Residue replacements in a minibinder against an HTH hxlR-type protein

The target was an HTH hxlR-type domain-containing protein from Gammaproteobacteria.

Target sequence: MDLVLIIVWQLSQGSATFRELQQRCEKISPSLLNTRLKELKALKLVESTPNGYQLTVTGQALFSIVAPLEEWSYKWASQIKKDNV

Starting binder sequence: NEESEESSNNLFPFFEIILAIILSALKEIFARKKRAEDEGDDEEEEEAAEAVVDAKVREIRELAKRSGVDASEIVERVKDFLYSIVRQ

Predicted complex (target, then binder):
Amino acid sequence: MDLVLIIVWQLSQGSATFRELQQRCEKISPSLLNTRLKELKALKLVESTPNGYQLTVTGQALFSIVAPLEEWSYKWASQIKKDNV
Amino acid sequence: NEESEESSNNLFPFFEIILAIILSALKEIFARKKRAEDEGDDEEEEEAAEAVVDAKVREIRELAKRSGVDASEIVERVKDFLYSIVRQ
């Protein structure tokens, strides 16, 4: 499970502080989260603000591309669950 | 196509792989922009960056085909997105 994917999805819902991201990403060590946030900032996908981290315009564009894939996963999971119940 | 749906765990790796391909492309694009800035080879580095985009888009297209996912719209959006970054 790629932490970068999780971070992008969480920030698509709104800005989040480091502590909020840790809580939402229950399996994350602080040093790994920090490293990944630095990588995303270097790629111009994430920025720091006084209210926490948020997606840049570029990061939002990336999310809009990958969001349909996430929705497909939900629809598939929902269909499998209904068919198997 | 319910057998494909029972293999839905493959969709999360598929999604993660696509994102990894896009991030890899971004890393190469920004590295080439830095080289062009430092060495003044803007045209050569831009052409090389466009070739990287084409190769990465092809990787995603092949992945989608193997996975049985219709990703033609997503592939086109990825291409447009990466090209826009190259040409900034």

All structures and binding outcomes reported here were computed, and none was measured.

The first candidate carried F12→M and V69→I, and the call was for no change in predicted binding. Both loop positions had lacked steady target contacts. M12 reached target M1 and I69 reached target W76, without evident benefit, so the starting design remained the baseline.

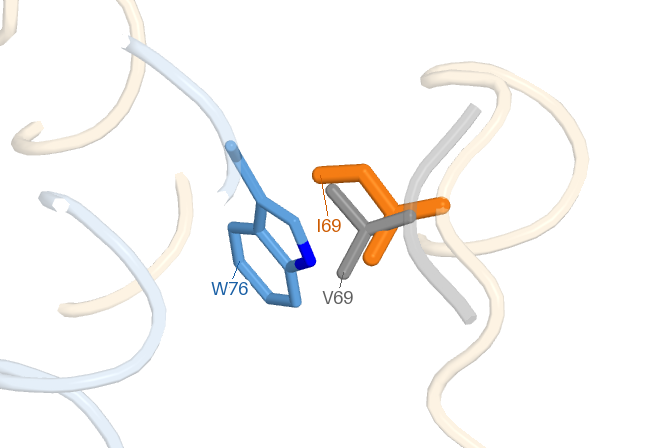
V69→I near target W76, with the old side chain gray, the new one orange and target residues blue. These views use one predicted model apiece and draw its polar contacts as dashes; a bond that most other predictions lack is treated as absent in the text.

The F12→W, L19→R candidate, modelled with the target, seemed a weaker binder. W12 made no steady contact. R19 kept the leucine's contact with target L5 and added a salt bridge to target D2, but binder I22 and F81 lost target L62 and T58, respectively. The ion pair may not have compensated for the lost packing.

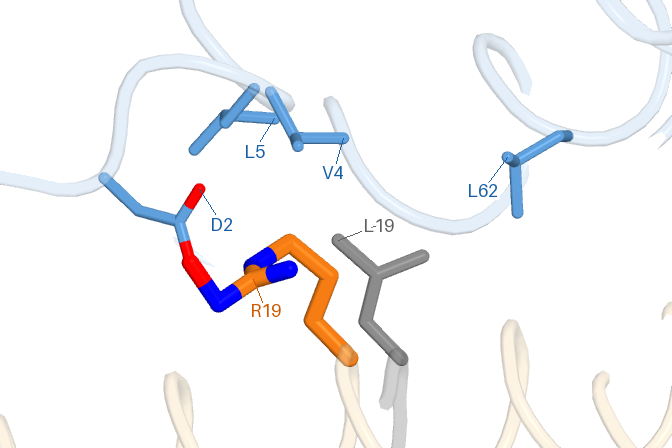
L19→R with target D2, V4, L5 and L62.

With F15→V and F30→L, predicted affinity rose. In the binder's first helix, F15 had lain against target L5, V66 and L69, whereas V15 kept only L69. L30 retained target L43 but not K44, and binder L26 gained L43. Smaller side chains may have let the helix seat more comfortably. This candidate became the baseline.

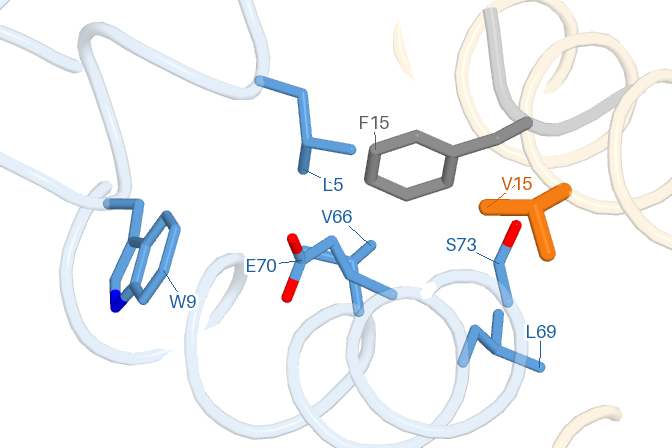
F15→V with target L5, W9, V66, L69, E70 and S73.

Carrying F81→H and I85→A in its third helix, the binder formed a far weaker predicted interaction than the baseline. H81 still met target T58, A61, L62 and I65, but a polar ring probably suited this largely nonpolar patch poorly. A85 gave up a faint contact with target T58, and binder L26 lost target L43.

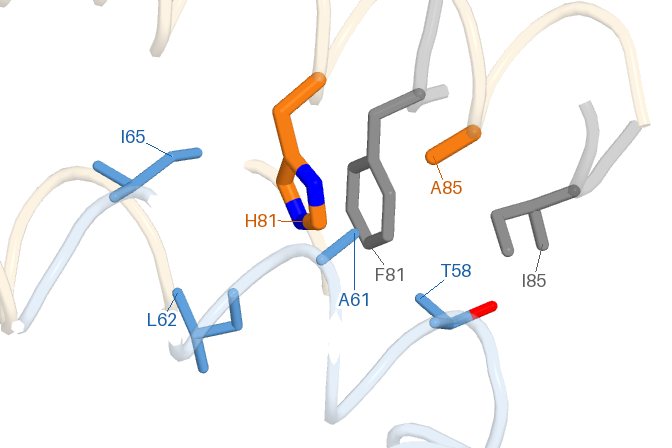
F81→H and I85→A with target T58, A61, L62 and I65.

For N9→Q, F14→L, L19→P and A20→I, predicted binding was flat. Q9 grazed target I80, L14 gained target W76, and I20 kept target M1. Position 19 exchanged target M1 and V4 for V66 and L69 while retaining L5. Proline usually strains a helix, so gains and losses may have cancelled. The baseline stood.

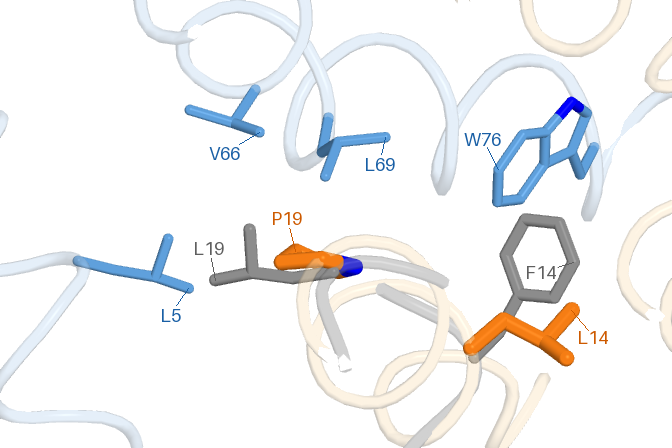
L19→P and F14→L with target L5, V66, L69 and W76.

The candidate with E16→W, L19→V, R77→Y and I85→S appeared a much weaker binder in the model. W16 removed a charge lying close to the like-charged target D2, and Y77 rested against target I65 and P68. However, V19 kept target L5 while losing M1 and V4, and S85 lost its marginal contact with target T58. New contacts elsewhere did not offset the cost, which could not be assigned to one replacement.

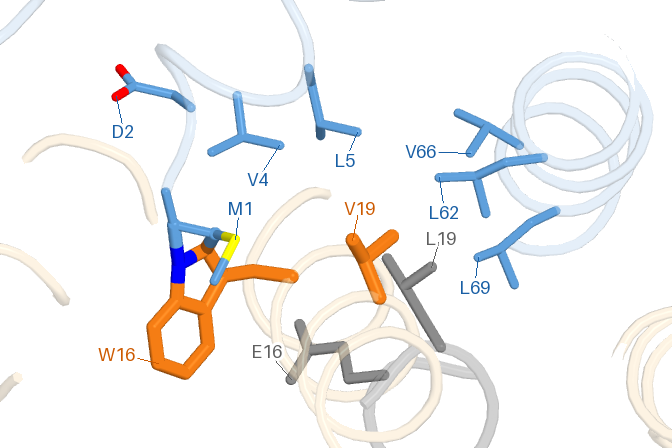
L19→V and E16→W with target M1, D2, V4, L5, L62, V66 and L69.

Predicted affinity for the F12→S, I74→L candidate stayed about the same. S12 lost the phenylalanine's contacts with target S73 and A77, while L74 added target W72 to the existing L69 contact. An aromatic ring at binder position 12 seemed dispensable, but the baseline was retained.

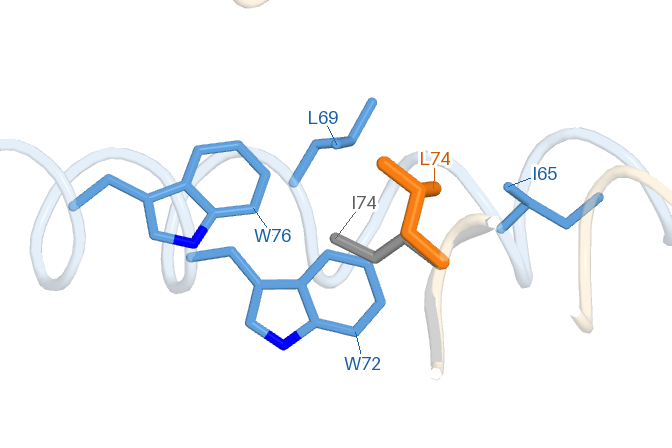
I74→L with target I65, L69, W72 and W76.

With V15→F and Q88→I, the binder's predicted interaction was weaker than the baseline's. I88 lost only a glancing contact with target T58. The restored F15 spread beyond target L69 to L5, V66 and E70. Together with the earlier F15→V candidate, this suggested that the site preferred a small side chain, even though the ring touched more of the target.

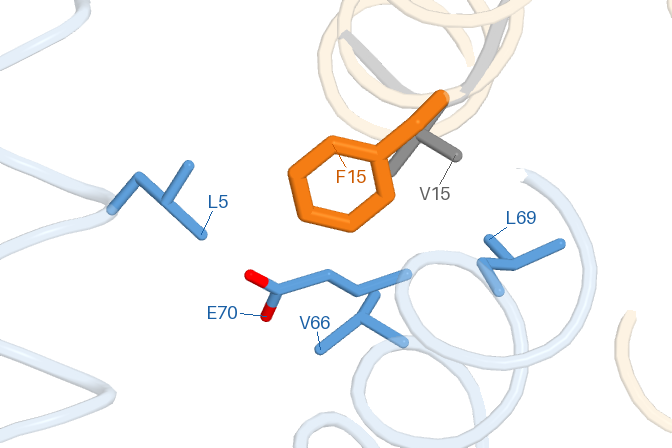
V15→F with target L5, V66, L69 and E70.

The prediction for S8→G and L30→E was unchanged binding. Position 8 stayed out of contact. E30 traded nonpolar contact with target L43 for a salt bridge to target K44, and binder L23 also lost L43. The exchange appeared roughly even and was not carried forward.

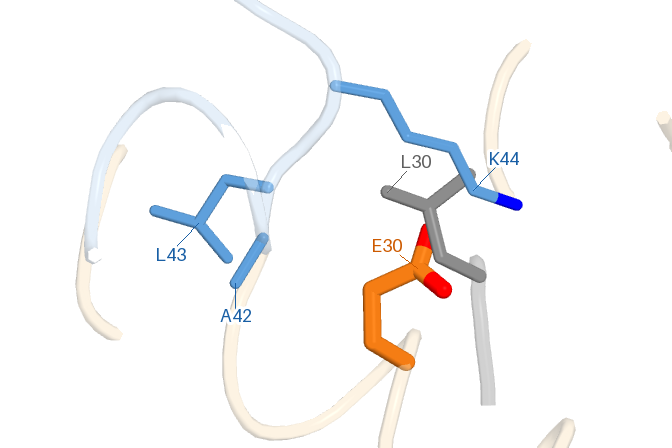
L30→E with target A42, L43 and K44.

Modelled in the complex, the K27→R, I74→T candidate seemed a stronger binder. R27 lay against target L43 and T74 against target L69, as their predecessors had. Binder R77 gained packing with target I65, perhaps through a small adjustment of the third helix, although the contacts explained little. Both replacements entered the baseline.

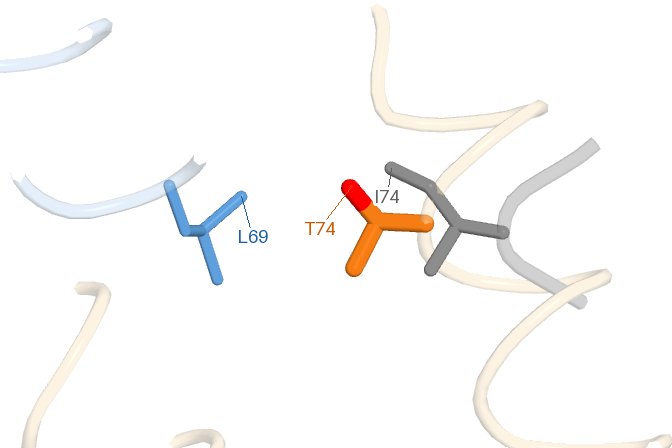
I74→T with target L69.

With F12→Q, I18→V, K34→E and S67→R, predicted affinity went up. Q12 gave up target A77, V18 kept target L69, and E34 remained out of contact. R67, in the second helix, newly lay against target W76, and arginine generally pairs well with an aromatic ring. Binder V15 gained target L5 and E70 and a backbone hydrogen bond to target S73. No replacement could be credited alone, and all four joined the baseline.

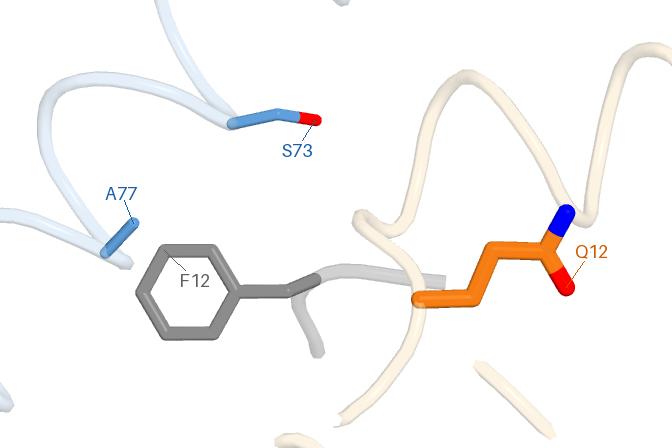
F12→Q with target S73 and A77.

Carrying F14→L, R27→S, R66→A and R67→A, the binder made a far weaker predicted interaction. F14 had by then settled against target L69 and W72, and L14 held neither. A67 lost target W76, S27 only brushed target L43, and position 66 had no contact either way. Binder V15 also lost target S73. Shortening these side chains probably removed support at both ends of the interface.

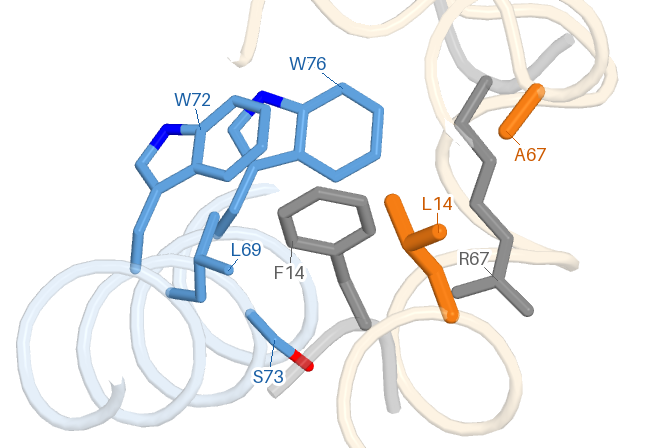
F14→L and R67→A with target L69, W72, S73 and W76.

For L19→I and L30→E, predicted binding was down. I19 kept target L5 and gained V66 but lost V4 and L62, and binder F14 lost target W72. E30 again swapped target L43 for the K44 salt bridge. Because that swap had seemed neutral on an earlier baseline, the altered shape at position 19 was the likelier cause.

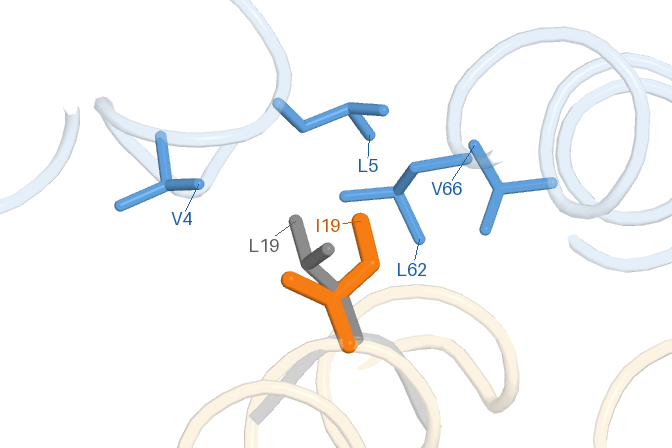
L19→I with target V4, L5, L62 and V66.

The F14→L, V15→I, V78→M, I85→M candidate looked like a weaker binder in the model. L14 lost target W72 and scarcely reached L69. I15 retained most of the valine's contacts but lost target S73 and its hydrogen bond. M78 still only skimmed target I65, and the firmer contact of M85 with target T58 apparently did not make up the difference.

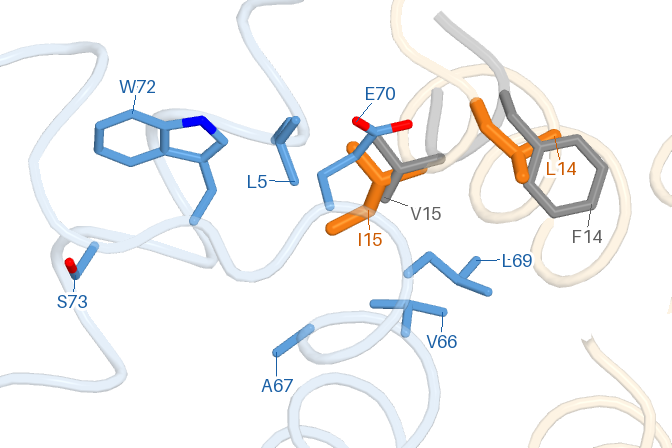
V15→I and F14→L with target L5, V66, A67, L69, E70, W72 and S73.

Predicted affinity fell sharply with F14→A, E16→I, R27→Y and F81→M. A14 lost target L69 and W72, and I16 could not reproduce the glutamate's hydrogen bond to the backbone of target D2. M81 kept target A61 and I65 but not T58 or L62, while Y27 preserved target L43. Binder V15 also lost its bond to target S73. Several anchors were probably weakened together.

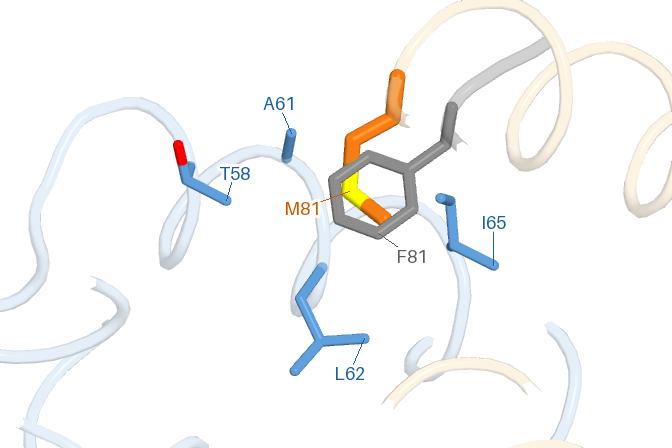
F81→M with target T58, A61, L62 and I65.

With L11→P and K65→R, the binder's predicted interaction matched that of the baseline. P11, in a loop, gained a contact with target W76 that L11 had lacked, and position 65 stayed off the target. The added contact seemed to matter little, and the baseline was kept.

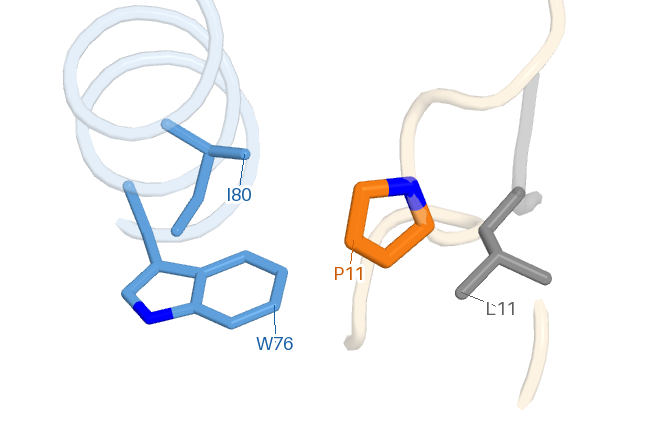
L11→P with target W76 and I80.

The call for E6→F, R67→W, R77→M and F81→Y was reduced predicted binding. Position 6 made no contact, and W67 lost target W76. M77 stayed against target I65 but lacked the arginine's hydrogen bonds to target S64. Y81 preserved the ring's contacts and added a hydrogen bond to the backbone of target T58, while binder V15 lost its bond to target S73. The losses plausibly masked any benefit from tyrosine.

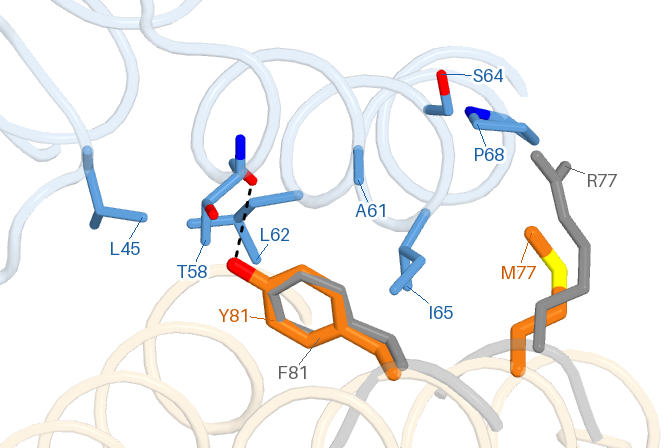
F81→Y and R77→M with target L45, T58, A61, L62, S64, I65 and P68.

The F14→Y, E16→K, L23→Q, L30→V candidate was modelled as a much weaker binder, and its position on the target shifted. Y14 and K16 made no steady contacts, giving up target L69 and W72 and target M1 and D2, respectively. Q23 moved from target L43 to D2, V4 and L5, although V30 kept L43. Binder R27 approached the like-charged target R36. Polar groups at formerly nonpolar positions may have helped displace the helix.

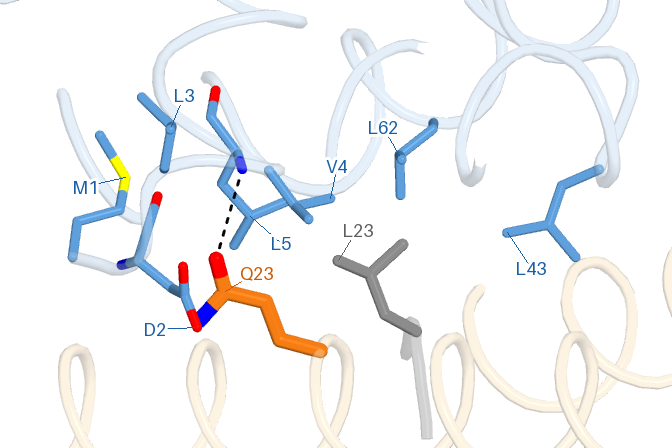
L23→Q with target M1, D2, L3, V4, L5, L43 and L62.

With E6→Q and V18→F, predicted affinity dropped steeply. Position 6 remained out of contact. F18 still met target L69, but nearby binder V15 lost target E70 and S73, including the hydrogen bond. The bulky ring probably propped this part of the helix away from the target.

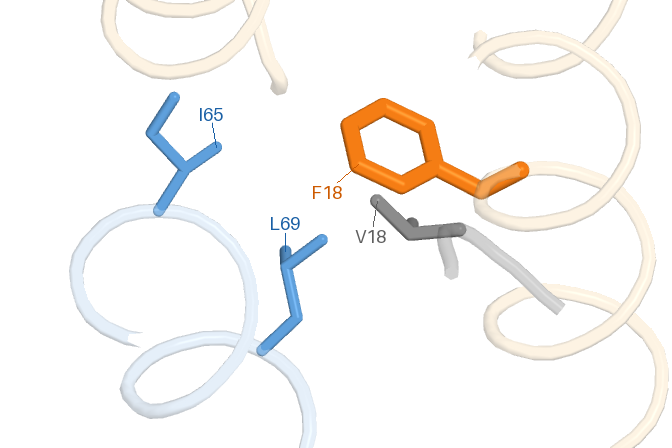
V18→F with target I65 and L69.

The best design overall was the baseline carrying F12→Q, F15→V, I18→V, K27→R, F30→L, K34→E, S67→R and I74→T. Its interface was modelled with confidence, and its predicted binding was far better than that of the starting design.

Final binder sequence: NEESEESSNNLQPFVEIVLAIILSALREILARKERAEDEGDDEEEEEAAEAVVDAKVREIRELAKRRGVDASETVERVKDFLYSIVRQ

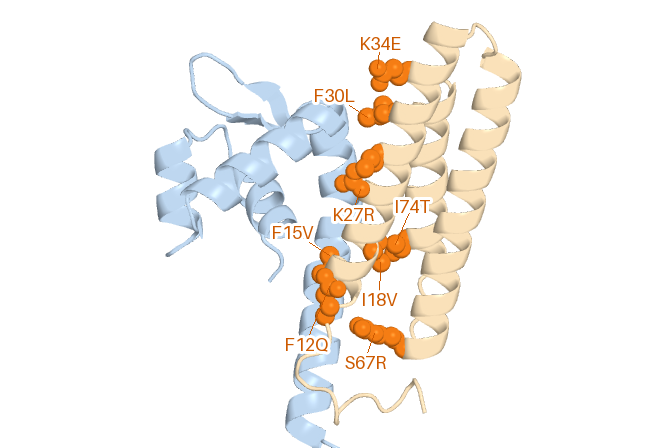
The whole final complex, with the target pale blue, the binder pale orange and side chains that differ from the start as orange spheres.

The predictions favored a closely fitted, mostly nonpolar face on the binder's first helix. This meant small valines at 15 and 18 beside target L69, leucine at 19 against target V4, L5 and L62, and I22 against target L62. Binder L23, L26, R27 and L30 covered target L43, although position 30 tolerated glutamate in one candidate. Phenylalanine was favored at 81, over target T58, A61, L62 and I65, and at 14 once it had engaged target L69 and W72. Binder R67 lay against target W76, and T74 against target L69. Hydrogen bonds ran from binder E16 to the target D2 backbone, from the binder V15 backbone to target S73, and from binder R77 to target S64.

The predictions disfavored bulky rings at binder positions 15 and 18, charge or shorter reach at 19, polarity at 23, and loss of F14, E16, R67 or F81. Because replacements were always tested in groups, these preferences remained inferences. Extra loop contacts and new salt bridges brought no predicted gain in the candidates built around them, and the fit of the helices appeared to matter more.